# A nanobody against a Burkholderia RNA-binding protein

The target is an RNA-binding protein from unclassified Burkholderia, possibly a single domain of it: MSDQTMPGVPGMVSIGRNTAMRLMIGNLPPDTSDEDLREFVNKYMPVEFASITHIDVEGEHPSVLLEVCGAEHVLLAEMQRRFHHLYWKGCELTAHVMLFSE

The starting nanobody, numbered sequentially rather than by an antibody scheme: EVQLVESGGGVVQPGGSLRLSCVASRITVRSYAMAWYRQTPGNQRDWLATISLDDSTTYADSVKGRFTVSRDNAKNTVYLQMNSLRPEDTALYYCRDGARGYWGQGTLVTVSS

Predicted starting complex, target first:
Amino acid sequence: MSDQTMPGVPGMVSIGRNTAMRLMIGNLPPDTSDEDLREFVNKYMPVEFASITHIDVEGEHPSVLLEVCGAEHVLLAEMQRRFHHLYWKGCELTAHVMLFSE
Amino acid sequence: EVQLVESGGGVVQPGGSLRLSCVASRITVRSYAMAWYRQTPGNQRDWLATISLDDSTTYADSVKGRFTVSRDNAKNTVYLQMNSLRPEDTALYYCRDGARGYWGQGTLVTVSS
Repeated sequence: MSDQTMPGVPGMVSIGRNTAMRLMIGNLPPDTSDEDLREFVNKYMPVEFASITHIDVEGEHPSVLLEVCGAEHVLLAEMQRRFHHLYWKGCELTAHVMLFSE
Repeated sequence: EVQLVESGGGVVQPGGSLRLSCVASRITVRSYAMAWYRQTPGNQRDWLATISLDDSTTYADSVKGRFTVSRDNAKNTVYLQMNSLRPEDTALYYCRDGARGYWGQGTLVTVSS
């Protein structure tokens, strides 16, 4: 049973250490769907998502936390570089690589 | 329906070179970012290289300096030139499109003495 791979915060299983690296994209349009996000990201960087977590930060600017399958830090850094300050659907996005100390 | 067909894999000695091809149908490779991945048994696909819409390229650290991604828009094809091959490069190699995220069937590269 593979449900030990990062469920929700799947996370207590160390399988796929590369899935511990995440990218936060912020200042998204309201009601951004997972499918819109996949299409947008893949156009610029063809990746497979392990998860998409919607984050309500205080304030009115929704964010998502993306886990990318098979990723190295250089891939996420390049995604950060491409998406930070990118204009999409009327919004200027933010993007930050999130590293976890494990 | 989008199809990606990888070819050019084979058996090669360490230090050797191969060029992989990914021929696309029903999408235009010029209009989307395209990527190469590889997979060994029991593991997920690992990202290797991406060629972006503006032809800029990005590489995984394990292949930077040895592999080069490029495309030929007239042939609707993306290439992966692999030099200085090592036994750890043995894998099934896939391309992935930025339009719908399809994968090809893969082409096998075996690096062995």

Nothing here is measured in a lab: every structure and every outcome is a computed prediction.

## The CDR loops around target Lys43 and Tyr44

If the binder takes on A33G/S56W, its engagement with the target will likely be preserved, so the starting design remains the baseline. In CDR1, Gly33 keeps alanine's backbone hydrogen bond with target Lys43 but loses its contact with Tyr44 and Pro46. In CDR2, Trp56 hydrogen-bonds to target Glu78 and leans on Arg81, while the bonds from binder Ser56 and Ser52 to target Arg82 disappear. Gains and losses may cancel.

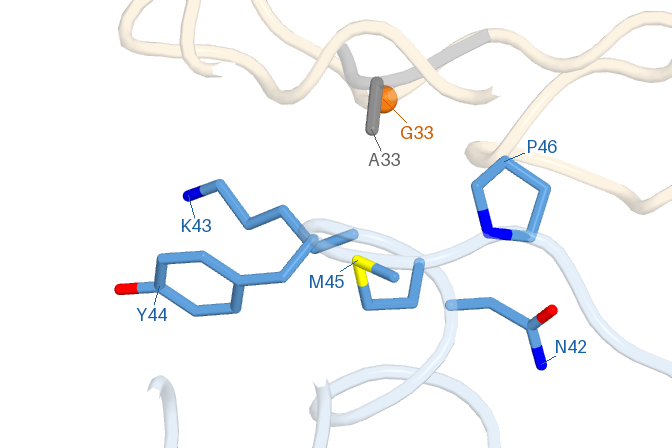
A33G near target Asn42 through Pro46, with the old side chain gray, the new one orange and target residues blue. Throughout, dashed lines are the polar contacts of just the one model drawn; the description keeps to bonds found in a majority of the models.

Binding after S52R/G98L is predicted to deteriorate sharply. In the baseline, Ser52 hydrogen-bonds to target Arg82, and Gly98 of CDR3 pairs its backbone with target Lys43. The candidate cannot be placed reliably. Either larger side chain could crowd the interface, and Arg52 might also repel the target's arginine.

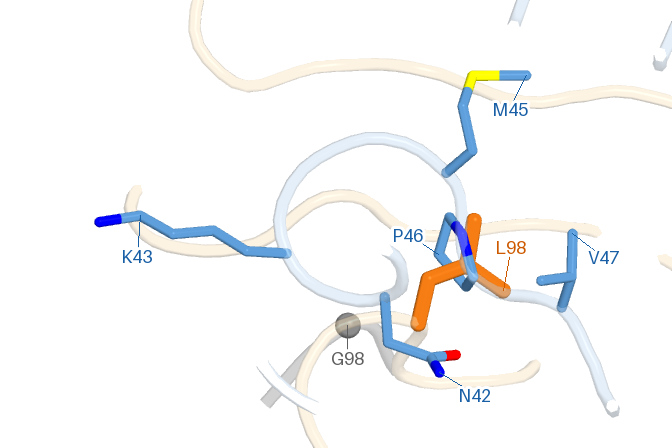
G98L laid onto the baseline pose, near target Asn42, Lys43 and Pro46.

Relative to the baseline, L53P seems to disfavor complex formation. Leu53 of CDR2 rests against target Lys43 and Tyr44, and with proline there the binder's placement becomes uncertain. Proline has less reach, lacks a backbone NH and restricts the loop's shape, any of which could matter.

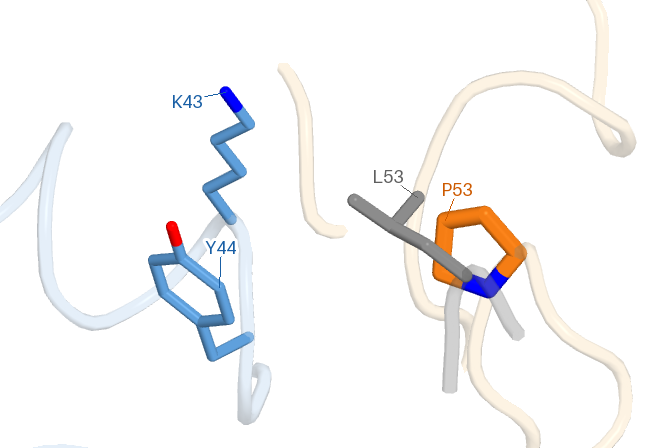
L53P beside target Lys43 and Tyr44.

With L53I/R96W, engagement will likely be preserved, and neither substitution is kept. Ile53 only grazes target Lys43. In CDR3, Trp96 covers target Pro46, Val47 and Glu48 as arginine does, but without the hydrogen bond to Val47's backbone. Binder Arg45 gains a salt bridge with target Glu48, which may compensate, and binder Gly98 switches its hydrogen bond from target Lys43 to Asn42.

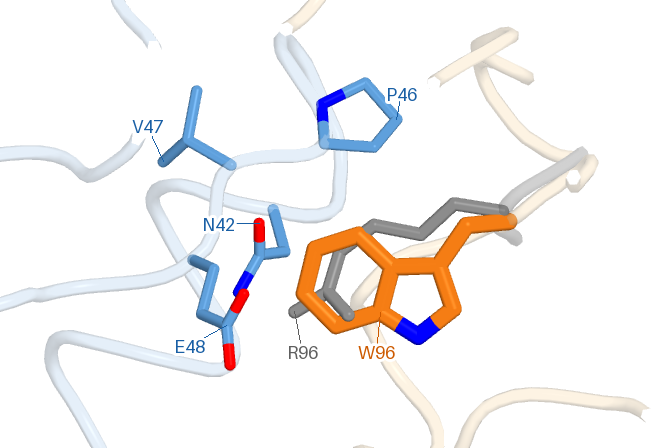
R96W among target Asn42, Pro46, Val47 and Glu48.

Binding after L53H/T58S is predicted to improve, and this candidate becomes the baseline. His53 retains leucine's contact with target Lys43 and Tyr44 and hydrogen-bonds to the Lys43 backbone through both its ring and its own backbone. Ser58, also in CDR2, stays against target Glu78 and adds a hydrogen bond to it. Both substitutions add polar contacts, so neither can take sole credit.

The pose also shifts. Binder Ala33 now pairs with the backbone of target Asn42 instead of Lys43, while the framework's Tyr37 and Asp61 lose their hydrogen bonds to target Pro46 and Glu72, respectively.

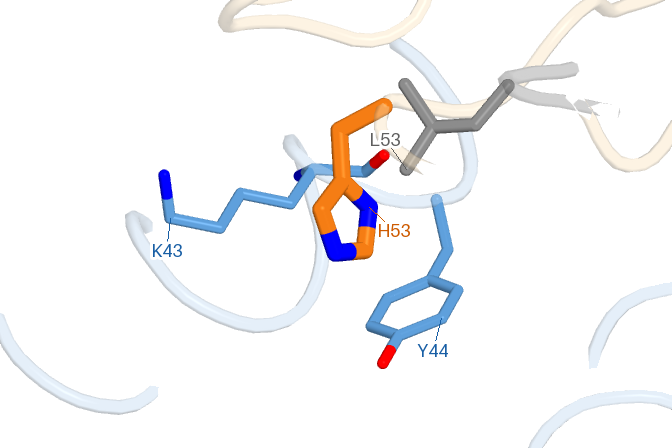
L53H beside target Lys43 and Tyr44.

Against this baseline, S52T/D97N seems to disfavor complex formation. Ser52 now sits against target Tyr44 and hydrogen-bonds to its backbone. Threonine keeps the contact but not the bond, perhaps because its extra methyl turns the hydroxyl away. Position 97 in CDR3 only skims target Pro46 with either residue. In the framework, Trp47 loses a backbone hydrogen bond to target Glu72, while Tyr37 regains its bond to target Pro46.

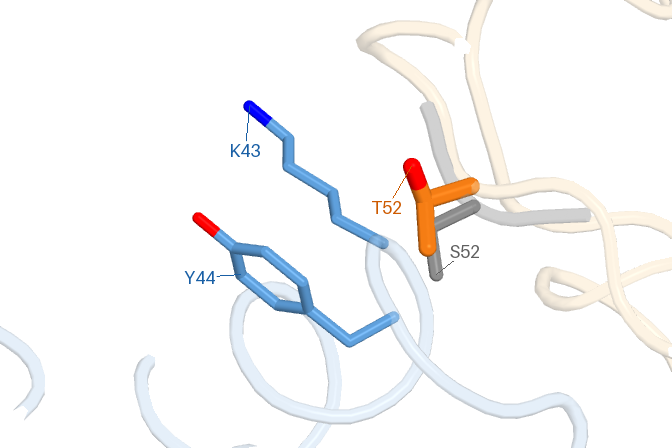
S52T beside target Lys43 and Tyr44.

## CDR1 and its neighbors along target Asn42 to Pro46

If the binder takes on A33G alone, its engagement will likely be impaired. Ala33 nestles against target Lys43, Tyr44, Met45 and Pro46. Glycine makes backbone hydrogen bonds with both Asn42 and Lys43 of the target but gives up that close fit, and binder Trp47 again loses its bond to target Glu72. The methyl group appears to be worth more than the added hydrogen bonding.

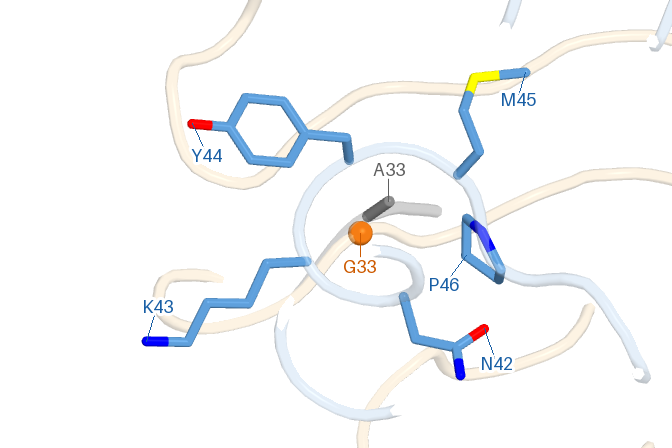
A33G against target Asn42 through Pro46.

Binding after A33I/D97Y is predicted to deteriorate greatly, with no dependable arrangement of the complex. Ala33 is closely surrounded by the target, so branched isoleucine may not fit. Tyrosine also adds considerable bulk where Asp97 only brushes target Pro46, and the two effects cannot be separated.

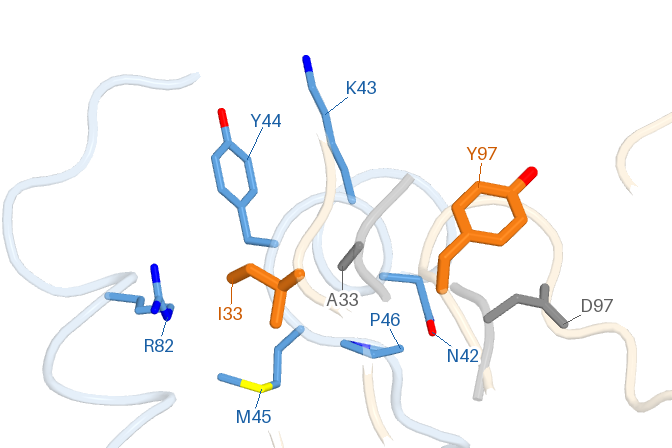
A33I/D97Y with target Asn42 through Pro46 and Arg82.

Relative to the baseline, S31E/Y59F seems to strongly favor complex formation, and both substitutions are carried forward. Ser31 of CDR1 only grazes target Lys43, whereas Glu31 hydrogen-bonds to it through the binder's backbone. A negative charge near lysine may help, though no salt bridge appears. Position 59 in CDR2 has no lasting target contact as either residue, and binder Ala33 loses its contact with target Lys43. These small changes do not explain so large a gain.

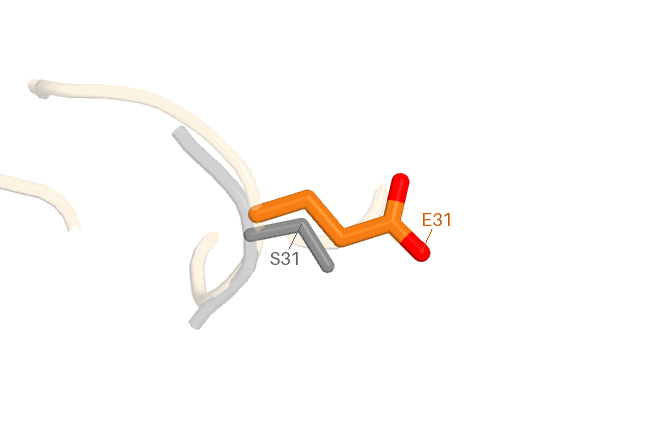
S31E, with no target residue close enough to be drawn.

With S52T/G98R, engagement will likely be severely impaired, and the binder's position is unresolved. Threonine again replaces the serine that bonds to the backbone of target Tyr44. Arginine puts a long, charged side chain where Gly98 lies lightly against target Asn42 and Pro46. Crowding at either position is plausible.

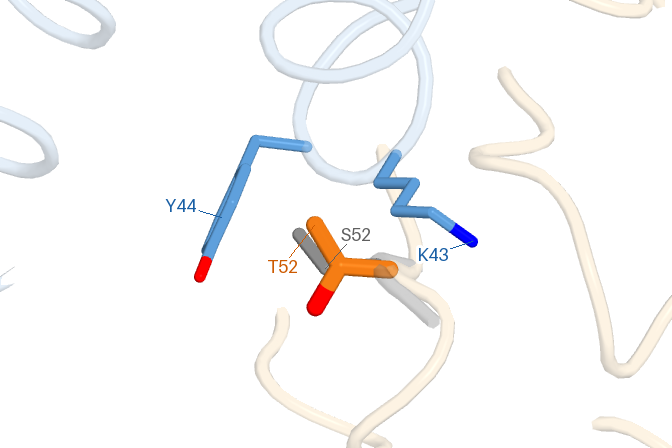
S52T laid onto the baseline pose, beside target Lys43 and Tyr44.

## CDR2 between target Tyr44 and the Glu78–Arg82 helix

Binding after S56W is predicted to improve, making this the baseline. Ser56 scarcely reaches target Arg82, but tryptophan spreads across Met45, Glu78 and Arg82. Its broad ring suits methionine and the carbon-rich stems of the charged residues. That coverage apparently outweighs the lost hydrogen bonds from binder Ser52 to target Tyr44 and from binder Ser58 to target Glu78. The first candidate also contained S56W, but its different background or the accompanying A33G may have hidden the benefit.

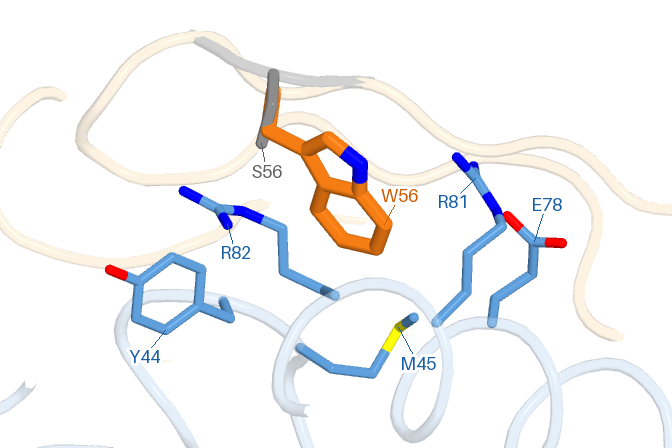
S56W with the old binder laid onto the new pose, near target Met45, Glu78, Arg81 and Arg82.

Relative to the baseline, S52W seems to strongly disfavor complex formation. Ser52 lies directly against target Tyr44, and the tryptophan candidate yields no trustworthy complex. The ring that suits position 56 probably has no room here.

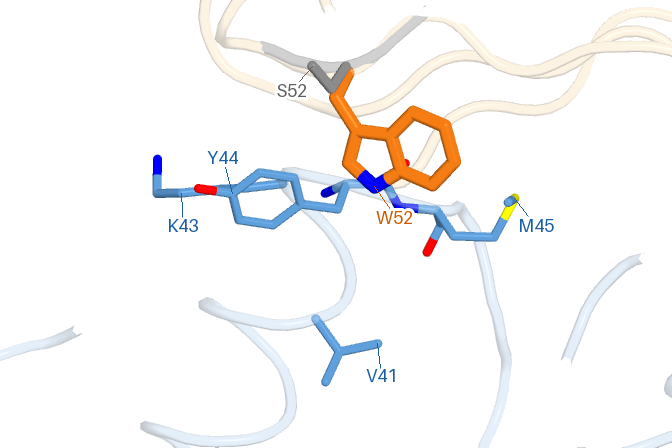
S52W laid onto the baseline pose, near target Val41, Lys43, Tyr44 and Met45.

If the binder takes on H53P/W56S, its engagement will likely be greatly impaired. Neither new residue holds a lasting contact, so histidine's hold on target Lys43 and Tyr44 goes along with tryptophan's on Met45, Glu78 and Arg82. The pose shifts, and in CDR1, Glu31 loses its bond to target Lys43 and Tyr32 leaves target Glu39. Hydrogen bonds from the starting design return at binder Tyr37, Arg96 and Gly98, but apparently cannot compensate.

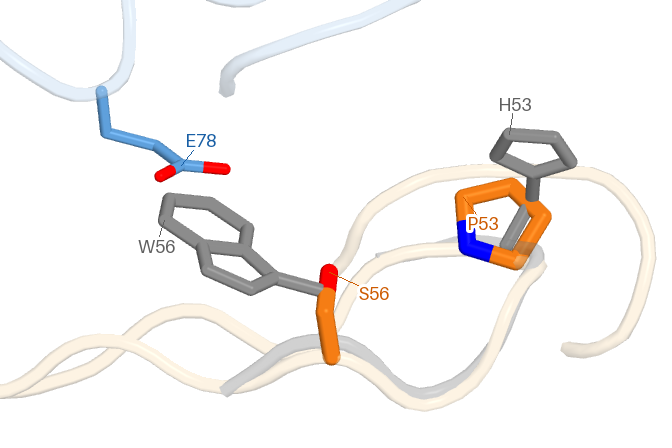
H53P/W56S with the old binder laid onto the new pose, near target Glu78.

Binding after S52A/H53P is predicted to deteriorate sharply. Ala52 only skims target Tyr44 and Arg82, and Pro53 brushes target Lys43 without histidine's hydrogen bonds. Binder Glu31 and Tyr32 again lose their bonds to the target. Because Trp56 is still present, it seems unable to make up for these changes nearby.

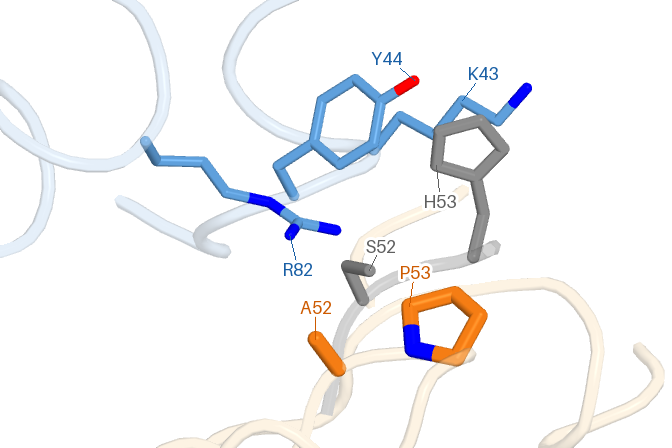
S52A/H53P near target Lys43, Tyr44 and Arg82.

Compared with the baseline, H53W/W56Q seems to disfavor complex formation. Trp53 keeps the backbone pairing with target Lys43 and the contact with Lys43 and Tyr44, but its ring hydrogen-bonds to Tyr44 instead of the Lys43 backbone. Gln56 rests against target Arg82 alone, leaving Met45 and Glu78. Binder Ser52 and Ser58 gain hydrogen bonds to target Arg82 and Glu78, respectively, yet these appear not to replace what is lost.

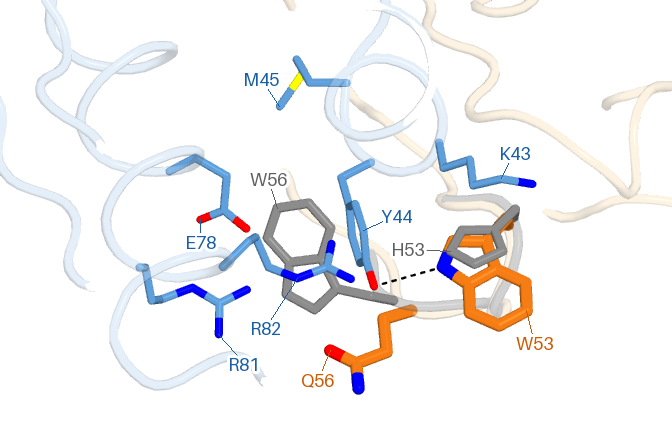
H53W/W56Q near target Lys43, Tyr44, Met45, Glu78 and Arg82.

With H53F/S58L, engagement will likely be severely impaired. Phe53 retains the backbone pairing with target Lys43 and lies against Lys43 and Tyr44, but its ring has no nitrogen to donate a hydrogen bond. Leu58 touches target Met45 as well as Glu78, placing a nonpolar group beside an acid. Binder Tyr32 also loses target Glu39 and Asn42. Either substitution could be responsible.

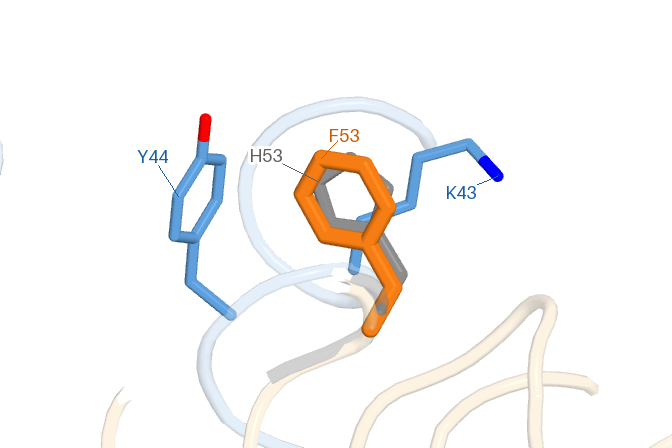
H53F beside target Lys43 and Tyr44.

## The aromatic residues at binder positions 32 and 56

Binding after Y32G/W56G is predicted to deteriorate greatly. Tyr32 hydrogen-bonds to target Glu39 and lies along Glu39, Asn42 and Lys43, whereas glycine only grazes the last two. Gly56 retains just a faint contact with target Arg82. Binder Ser52 and Ser58 pick up hydrogen bonds, but these seem a poor exchange for the two rings.

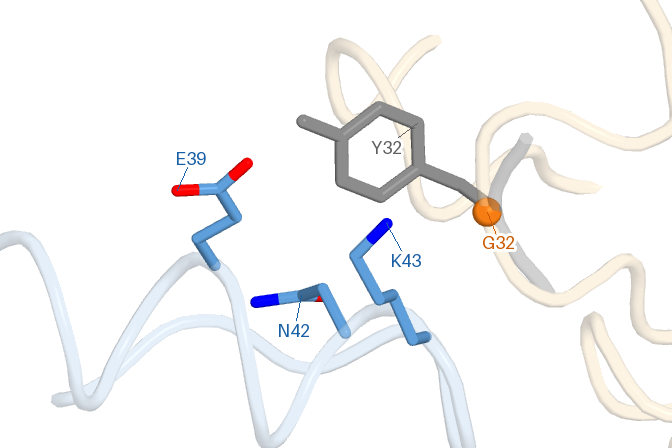
Y32G beside target Glu39, Asn42 and Lys43.

Relative to the baseline, W56G alone seems to disfavor complex formation. The ring's coverage of target Met45, Glu78 and Arg82 shrinks to a light touch on Arg82, and binder Tyr32 loses its hydrogen bond to target Glu39. The setback is smaller than with Y32G/W56G, suggesting that Tyr32 makes a contribution of its own.

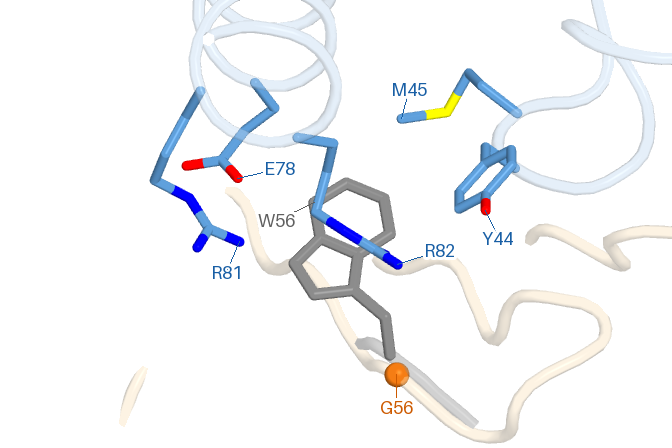
W56G near target Met45, Glu78, Arg81 and Arg82.

If the binder takes on Y32N/G98A, its engagement will likely be greatly impaired. Asn32 is polar but apparently too short to replace tyrosine at target Glu39, Asn42 and Lys43, and it makes no sustained contact. Ala98 meets target Asn42 and Pro46 more fully than glycine does, while binder Ala33 loses its backbone bond with target Asn42. Losing the tyrosine is a plausible cause, though the new methyl may also disturb the fit.

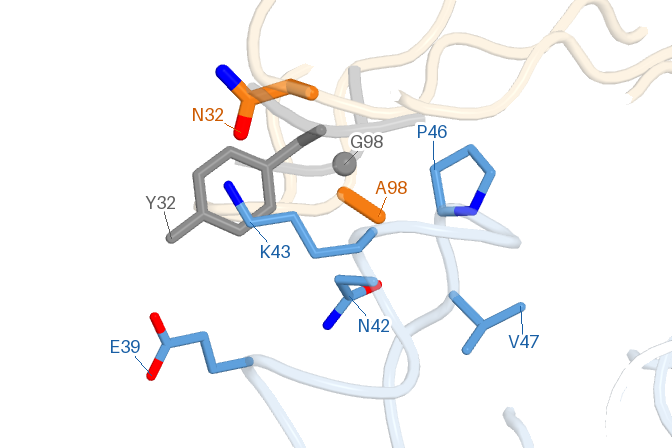
Y32N/G98A near target Glu39, Asn42, Lys43, Pro46 and Val47.

## The interface as a whole

The best design carries S31E/L53H/S56W/T58S/Y59F. It has a confidently modelled interface and is predicted to bind far better than the start.

Its sequence is: EVQLVESGGGVVQPGGSLRLSCVASRITVREYAMAWYRQTPGNQRDWLATISHDDWTSFADSVKGRFTVSRDNAKNTVYLQMNSLRPEDTALYYCRDGARGYWGQGTLVTVSS

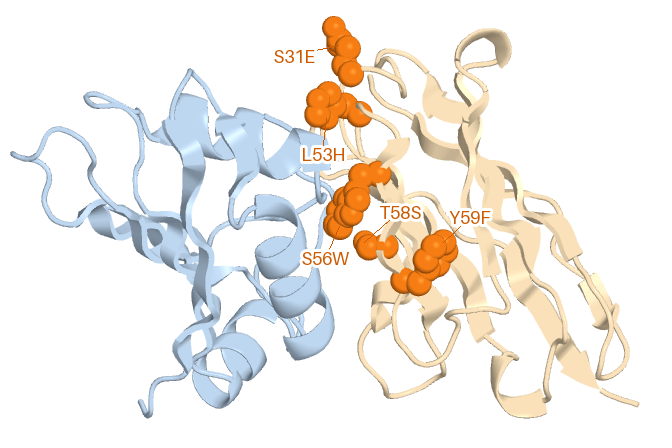
The final complex, with the target pale blue, the binder pale orange and side chains that differ from the start as orange spheres.

The predictions favor a binder that follows the target from Glu39 to Pro46, combining close contact with hydrogen bonds to the backbone. Tyr32 supplies a ring whose hydroxyl reaches target Glu39, Ala33 fits against target Tyr44 through Pro46, and His53 offers both a flat surface and a hydrogen-bond donor to target Lys43. His53 with Ser58, and Glu31 with Phe59, are supported as pairs.

Across target Met45, Glu78 and Arg82, the predictions favor a broad aromatic side chain at binder position 56, with a small serine at 58. Binder Asp54 forms a salt bridge with target Arg82, and framework Trp47 covers target Met45, Val74, Leu75 and Glu78, though neither binder residue is tested by substitution.

The changes to avoid are bulk at position 52, proline at 53, glycine at 33, and loss of the ring at 32 or 56. Enlarging Ala33 or Gly98 also looks risky, although that evidence comes only from paired substitutions. Overall, the predictions favor rings where the target offers a broad surface and small residues where the two chains run close together.